Client: The target is ubiquinone/menaquinone biosynthesis C-methyltransferase UbiE from Candidatus Margulisbacteria bacterium GWF2_35_9.

Target sequence: MIDFSKIKSVLDLACGQGVFERQLDSKTIYLGVDISKSFIEEAKSKQKSLNHQFAVGHVSKSLPIKKNDFDLAIIILALQNIENINGVIENASKYLKTGGKFLMVLNHPMFRIPRQTSWGMDEKNKAQYRRIDRYMSELNIPISTNPGQMEKSEMTWSFHHPLSKYSESLWQNGFLIERIEEWVSDKKSTGGKARMENRSREEIPMFMTIVAIKK

Starting minibinder: MEFEIYSKEGMNALILKQLEKAGLIPPVSKAEKEKVEKEAYLKMEKLASKILNKSKDPNAKVKFYTPDIDGELKEVTFYKENGKLKVDIKNLDQ

This is the structural model for those sequences.
């Protein structure tokens, strides 16, 4: 999806513990931002380059970032846990250069809605199918809190939006969608139901990736 | 009493796979992906142990919900049996 040979600087929004940073070339300029102080402390402790920096921050709110010409901004499997998606997309636009790219990996907004999607079986036709409830609704789906060492701001809500909501927010913030990819599971079942399960996995994507270009 | 937790640390191996599929990193060895996954499970175990050691309920359970490296949701349940920490892992229908 991205010709990374042309990427000199990366903004990693909701970077967690720095999984991406540990795989980056030491010469790449990198800033990772996450709301979890403990995740950022861990990422800094494993930091492999002085060109790679980390900051605590809420990615949907104002960030104390001086650079505004990043080549690439990413958010991987975190956007659906953030209430204000427009604030995140606005930040990506603010800190990207003109012609810079924003890459978003989502749980598939149609096929992976917490508590509103599931596998079912049509026993008559021996087919596994994906049931989808309430795709067009805007939903706030609470998930049990993680007691212990995590900050309150890391309490898990899932904020469901249809794809058109993401498209509208991108457009309003100066992005054009360049490419969408949909990714299926690589898992293979064995046993008596394997054909049916493997077929449904090949037909039903679980992830969506959007690449947008800042105009 | 059951404690239900969605683990962001349990997503690290899946995130690594998504980065690879997006072409943002070169292919990562199976061993490195397994190491990342093992680290996440050790952190889940540590947290679960803290919760269970503080609980007055001998039947308390701590459940983590996390995708595996193939994106399928897992339920990871920690509990004590005869004073020893045990784990049960099952696939959920997503």
């Amino acid at each position: 999806m991205i010709d990374f040979s042309k990427i000199k600087s990366v903004l990693d929004l909701a970077c967690g513990q720095g999984v991406f940073e540990r795989q980056l070339d030491s010469k790449t300029i990198y800033l990772g931002v996450d709301i979890s102080k403990s995740f950022i402390e861990e990422a800094k402790s494993k930091q492999k380059s002085l060109n790679h920096q980390f900051a605590v921050g809420h990615v949907s709110k104002s960030l104390p970032i001086k650079k505004n010409d990043f080549d690439l901004a990413i958010i991987i499997l975190a956007l659906q846990n953030i209430e204000n998606i427009n604030g995140v997309i606005e930040n990506a636009s603010k800190y990207l250069k003109t012609g810079g790219k924003f890459l978003m990996v989502l749980n598939h907004p149609m096929f992976r809605i917490p508590r509103q999607t599931s596998w079912g079986m049509d026993e008559k036709n021996k087919a596994q199918y994906r049931r989808i409830d309430r795709y067009m609704s805007e939903l706030n789906i609470p998930i049990s809190t993680n007691p212990g060492q995590m900050e309150k701001s890391e309490m898990t809500w899932s904020f469901h939006h249809p794809l058109s909501k993401y498209s509208e927010s991108l457009w309003q913030n100066g992005f054009l969608i360049e490419r969408i990819e949909e990714w299926v599971s690589d898992k293979k079942s064995t046993g008596g139901k394997a054909r049916m399960e493997n077929r449904s996995r090949e037909e039903i994507p679980m992830f969506m990736t959007i690449v947008a270009i800042k105009k | 009493m059951e404690f239900e937790i969605y683990s962001k640390e349990g997503m690290n191996a899946l995130i690594l796979k998504q980065l690879e599929k997006a072409g943002l990193i070169p292919p990562v060895s199976k061993a490195e992906k397994e190491k990342v996954e093992k680290e996440a499970y050790l952190k889940m175990e540590k947290l679960a142990s803290k919760i269970l050691n503080k609980s007055k309920d001998p039947n308390a359970k701590v459940k983590f919900y996390t995708p595996d490296i193939d994106g399928e949701l897992k339920e990871v349940t920690f509990y004590k049996e005869n004073g020893k920490l045990k784990v049960d892992i099952k696939n959920l229908d997503q």

Consultant: All structures and binding effects here are computed predictions, and none has been measured.

Client: The first step is F3Y, in the binder's first strand, where F3 has no lasting target contact. Is it a predicted downgrade from the starting design?

Consultant: No, essentially a lateral move. Y3 only grazes target G148 and Q149, so the added hydroxyl seems to contribute little. The starting design remains the current lead.

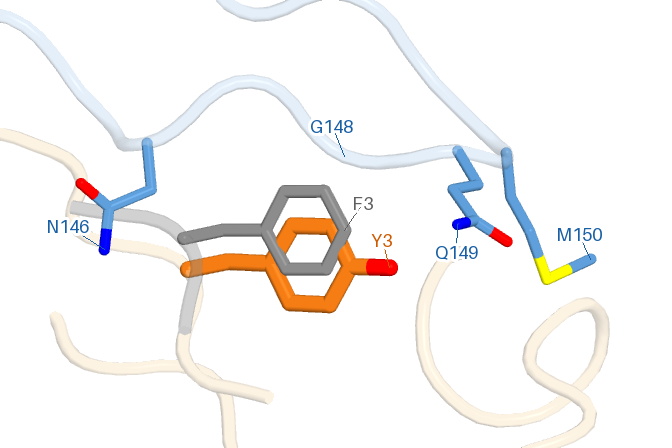
Binder mutation F3Y near target N146, G148, Q149 and M150, with the old side chain gray, the new one orange and target residues blue. In every panel, a dashed line is a polar contact in that particular model; some don't hold up in repeat predictions, and the text doesn't count them.

Client: In the binder's first helix, L19 rests against target F20 and I76. Would L19K be predicted to bind less well?

Consultant: Yes, far weaker binding is predicted, and L19 stays. The variant cannot be placed reliably on the target, so its contacts are unknown. Burying a charge among those hydrophobic side chains is probably costly.

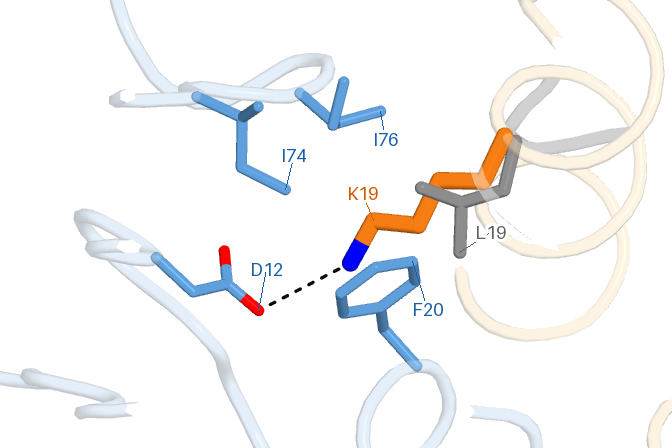
Binder mutation L19K with target D12, F20, I74 and I76.

Client: K33, in the binder's second helix, makes no regular target contact. Statement: K33Y would impair predicted recognition. True?

Consultant: Not true; recognition is predicted to improve, and K33Y joins the current lead. Y33 also stays clear of the target, so the contacts do not explain the gain.

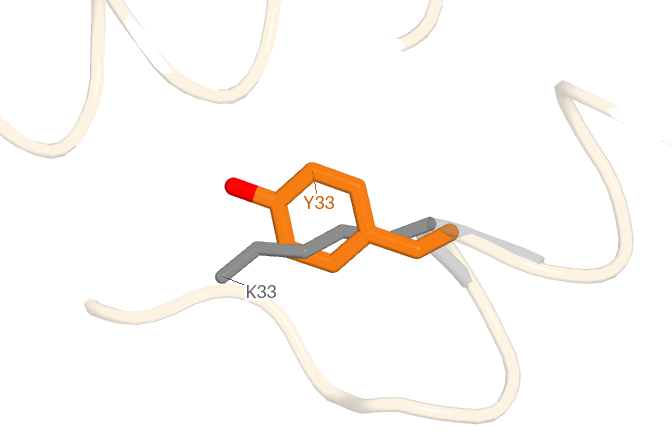
Binder mutation K33Y, with no target residue near enough to be drawn.

Client: Binder A22, in the first helix, lies against target W183. Identify the impact of A22M on predicted binding strength.

Consultant: Predicted strength is about unchanged, so alanine stays. M22 reaches target L103, V105 and T209, and binder I15 picks up target V19. However, binder Q18 loses target V105 and F207, and binder K21 loses a hydrogen bond to the target V184 backbone. Gains and losses may cancel.

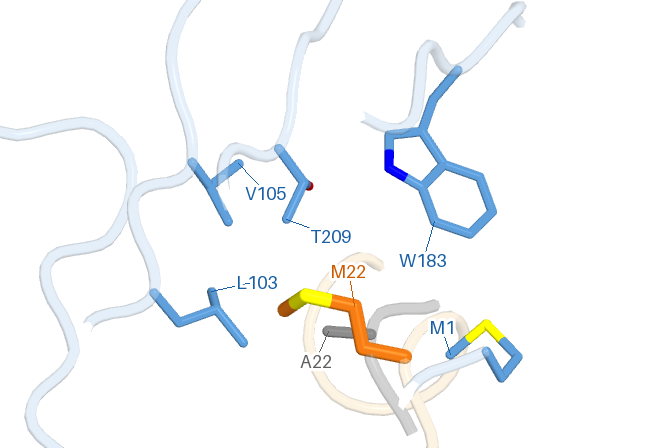
Binder mutation A22M with target L103, V105, W183 and T209.

Client: K43, in the binder's second helix, forms a salt bridge with target E42. Should K43I be considered a downgrade from the current lead?

Consultant: Yes, a predicted downgrade, so K43 is kept. I43 has no sustained target contact, and binder D70 loses touch with target K187. The likely cost is the salt bridge, which an uncharged isoleucine cannot make.

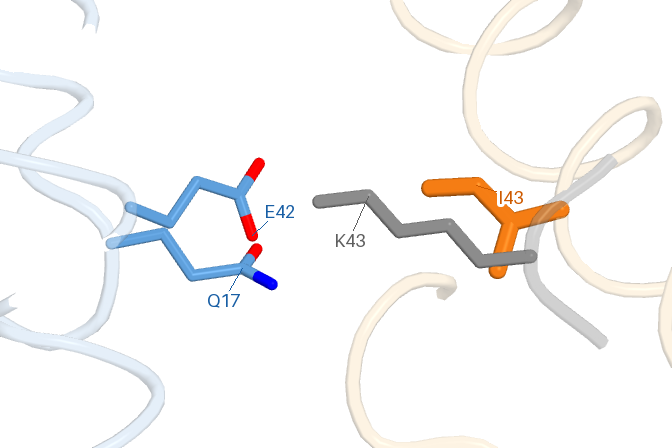
Binder mutation K43I with target Q17 and E42.

Client: This step combines L14A and L24F. Binder L14, in the first helix, touches target L77 and F207, while binder L24, in the following loop, nestles among target I2, F4, F20, I74 and L103. Would weaker binding be predicted?

Consultant: Yes, much weaker binding is predicted, and neither mutation is kept. The binder shifts, and A14 falls short of the target. F24 retains target I2 and L103 and adds T209, but loses F4, F20 and I74. Alanine may leave a cavity, and the rigid ring may fit poorly where leucine sat, but their effects cannot be separated.

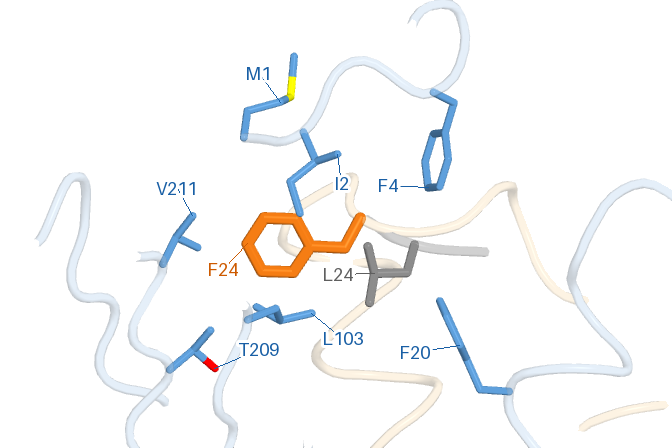
Binder mutation L24F with target I2, F4, F20, L103 and T209.

Client: Binder Q18, in the first helix, sits against target V105, W183 and F207. Statement: Q18M would impair predicted recognition. True?

Consultant: Not true; the prediction improves, and Q18M enters the current lead. M18 keeps those neighbours and adds target I76 and L77, while binder I15 gains target V19. A flexible, nonpolar methionine probably suits this greasy surface better than an amide, which needs hydrogen-bond partners. The gain comes despite binder K21 and Q94 losing hydrogen bonds to target V184 and R130, respectively.

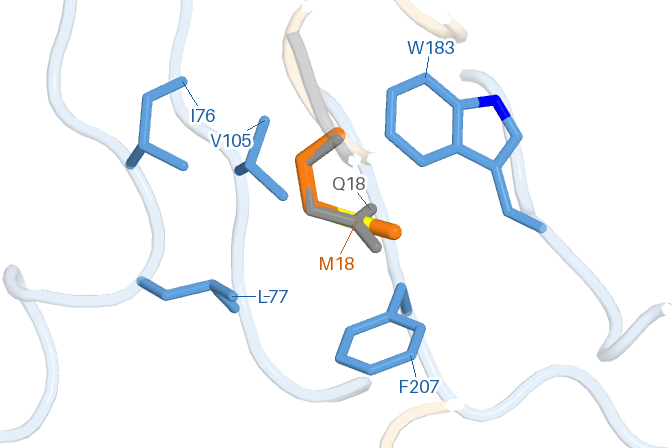
Binder mutation Q18M with target I76, L77, V105, W183 and F207.

Client: Binder E32, in the second helix, brushes target Q23. Binder E72, in the third strand, forms salt bridges with target K187 and R201. Identify the predicted impact of E32K with E72T.

Consultant: Predicted binding strength decreases, so both glutamates stay. K32 still just brushes target Q23, while T72 loses the salt bridges and only skims target K187. Removing an acid from that basic patch is the more obvious suspect, though neither mutation is tested alone.

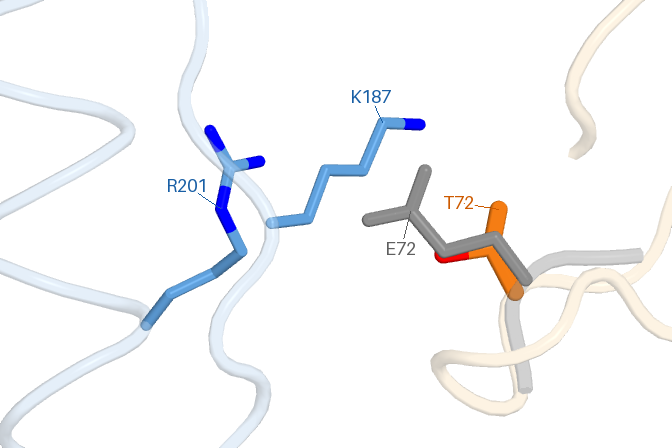
Binder mutation E72T with target K187 and R201.

Client: E4, in the binder's first strand, has no persistent target partner. Is E4R a predicted downgrade?

Consultant: No, essentially a lateral move, and the current lead stands. R4 makes glancing contact with target N146 and P147, apparently too little to matter. Binder E72 loses its bridge to target R201, which suggests that this particular bridge is dispensable.

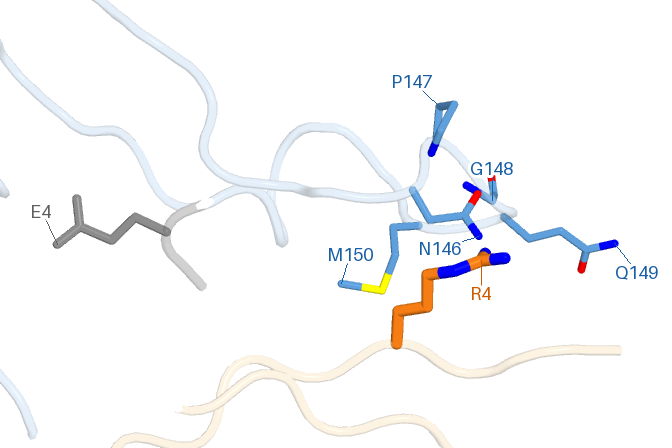
Binder mutation E4R near target N146, P147, G148 and Q149, with the old binder laid onto the new pose.

Client: K8, in the loop before the binder's first helix, leans on target F39. Would K8Y be predicted to bind less well?

Consultant: No, comparable binding is expected, and K8 stays. Y8 leans on the same residue. Lysine's carbon chain and tyrosine's ring seem to cover it about equally well.

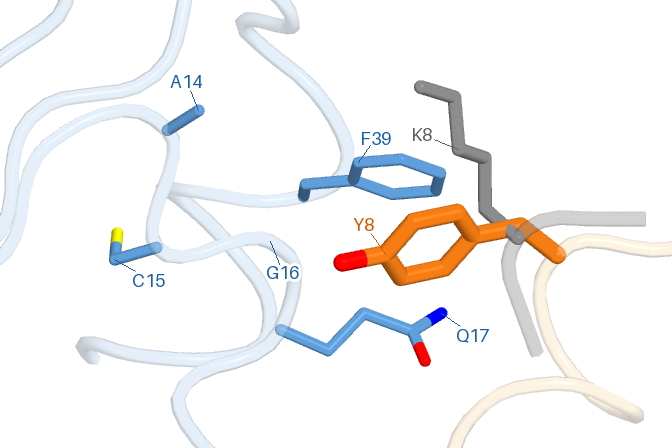
Binder mutation K8Y with target C15, G16, Q17 and F39.

Client: Back to binder L19, against target F20 and I76. Statement: L19E would impair predicted recognition. True?

Consultant: True, recognition is predicted to suffer badly, so L19 stays. E19 still touches both residues, but the binder shifts, its I15 loses target I76, and its L24 loses target I2. With lysine also faring poorly, this hydrophobic site appears to reject either charge.

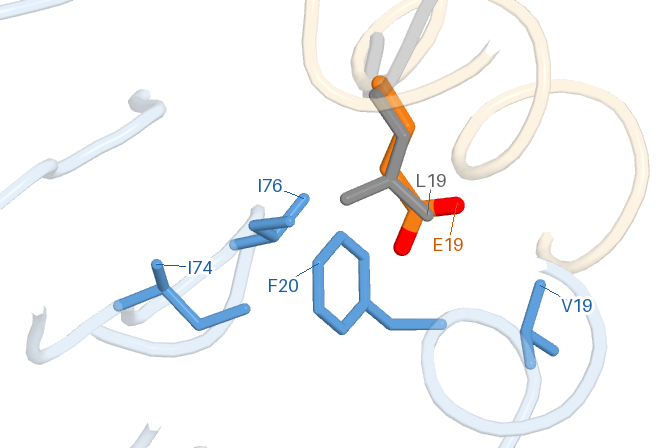
Binder mutation L19E with target V19, F20, I74 and I76.

Client: Y65, in the binder's second strand, does not consistently touch the target. Identify the predicted impact of Y65E.

Consultant: Predicted binding strength is essentially unaffected, and the current lead is unchanged. E65 finds no partner either, and binder I15 loses target V19 at no evident cost. Position 65 probably contributes little to the interface.

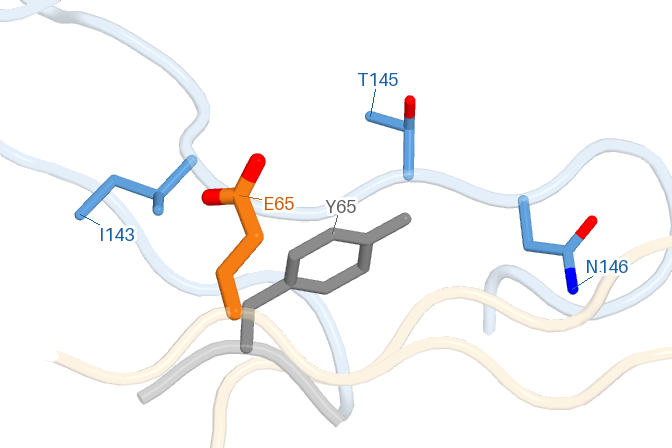
Binder mutation Y65E near target I143, T145 and N146.

Client: Binder E4 still lacks a regular target contact. Should E4T be considered a predicted downgrade?

Consultant: No, another lateral move, so E4 remains. T4 just grazes target S153. Acidic, basic and small polar side chains all fare alike here, suggesting a tolerant position.

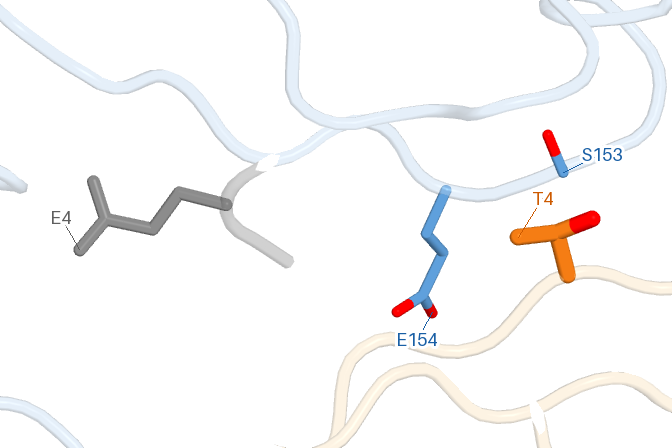
Binder mutation E4T near target S153 and E154, with the old binder laid onto the new pose.

Client: This step pairs M1E with A22Y. Binder M1, at the chain's start, has no lasting target contact, and binder A22 now touches target L103 and W183. Would weaker binding be predicted?

Consultant: No; better binding is predicted, and both mutations join the current lead. E1 stays off the target. Y22 fits against target I2, L103, W183 and T209, hydrogen-bonds to E181, W183 and T209, and makes a backbone-to-backbone hydrogen bond with target F4.

The binder shifts, gaining hydrogen bonds from its E32 to target Q23 and from its E72 to target S185, while its N12 loses one to target Q17. Tyrosine offers both a ring and a polar tip, which may explain why this variant gains where A22M does not, although M1E could share the credit.

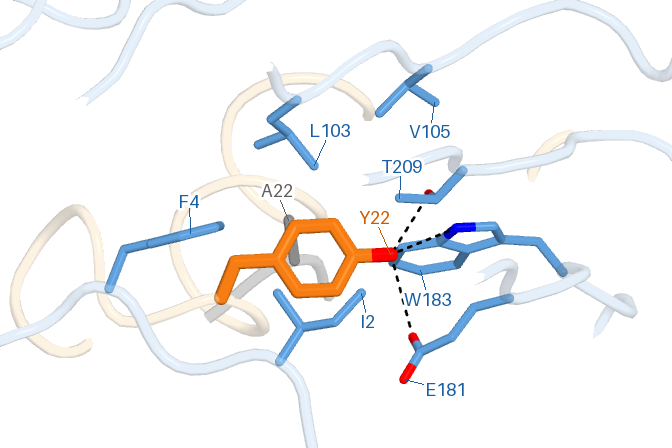
Binder mutation A22Y with target I2, F4, L103, E181, W183 and T209.

Client: I25, in the loop after the binder's first helix, contacts target F20 and Q23. Statement: I25L would impair predicted recognition. True?

Consultant: True, predicted recognition is severely impaired, and I25 is retained. L25 keeps both contacts and adds the target's L24, so the contacts do not explain the drop. Isoleucine's branching close to the backbone might help shape this loop, but that is conjecture.

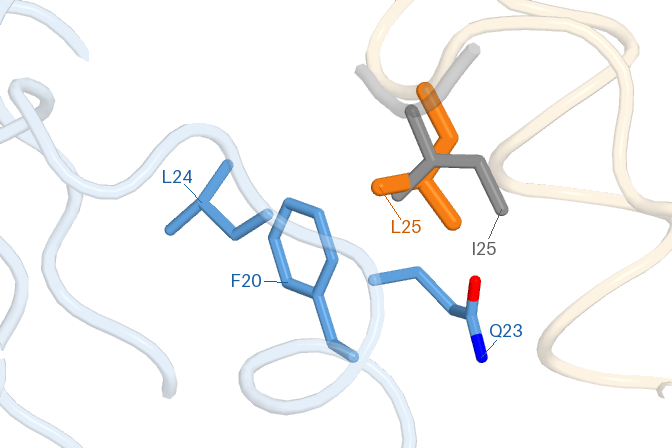
Binder mutation I25L with target F20, Q23 and L24.

Client: Binder Y22 has its nonpolar contacts and hydrogen bonds around target L103, E181, W183 and T209. Binder N91, in the fourth strand, lightly touches target K187 and R201. Identify the predicted impact of Y22Q with N91D.

Consultant: Predicted binding strength decreases, so neither is adopted. Q22 keeps target L103 and the hydrogen bond to T209, but loses I2, F4, E181 and W183. Binder M18 also loses target W183, and D91 only skims target K187. A new salt bridge from binder K21 to target D186 evidently does not compensate. This fits a preference for tyrosine at 22, though N91D may contribute.

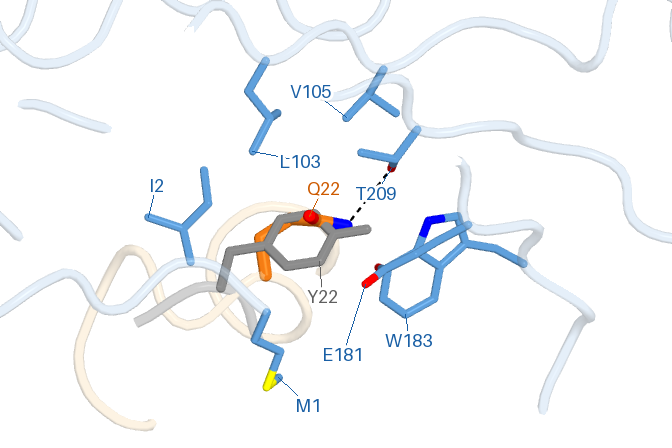
Binder mutation Y22Q with target I2, L103, E181, W183 and T209.

Client: Which design is best overall?

Consultant: The one carrying M1E, Q18M, A22Y and K33Y. It is predicted to bind far better than the starting design, and its interface is modelled with confidence.

Final sequence: EEFEIYSKEGMNALILKMLEKYGLIPPVSKAEYEKVEKEAYLKMEKLASKILNKSKDPNAKVKFYTPDIDGELKEVTFYKENGKLKVDIKNLDQ

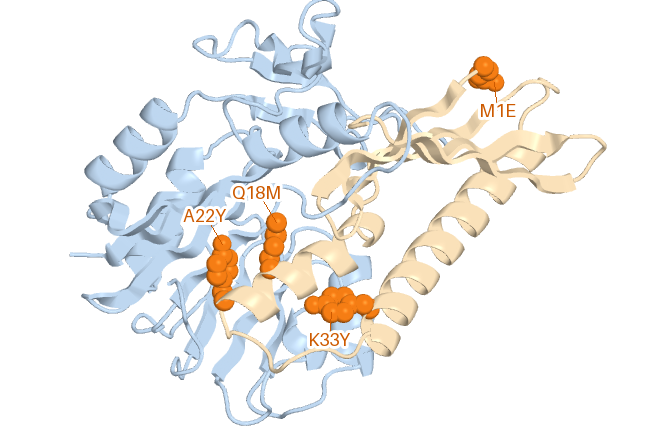
The whole final complex, with the target pale blue, the binder pale orange and side chains that differ from the start as orange spheres.

Client: What does this target want from a binder?

Consultant: The predictions favor a nonpolar face on the binder's first helix and the loop after it. Binder M11, L14, I15, M18 and L19 cover target F20, I76, L77, V105, W183 and F207. Methionine is preferred to glutamine at 18, and either charge should be avoided at 19.

At binder position 22, the favored design has tyrosine, combining nonpolar contact with hydrogen bonds to target E181, W183 and T209, though that mutation is never tested alone. The predictions also favor keeping binder L24 and I25 against target F20. Even leucine at 25 is strongly disfavored, as is L14A paired with L24F.

Around this core, the predictions favor complementary charges: binder K43 opposite target E42 and, less certainly, binder E72 beside target K187. Binder Y33 helps for reasons the interface does not reveal, while positions 3, 4, 8 and 65 tolerate the replacements tried without a predicted gain.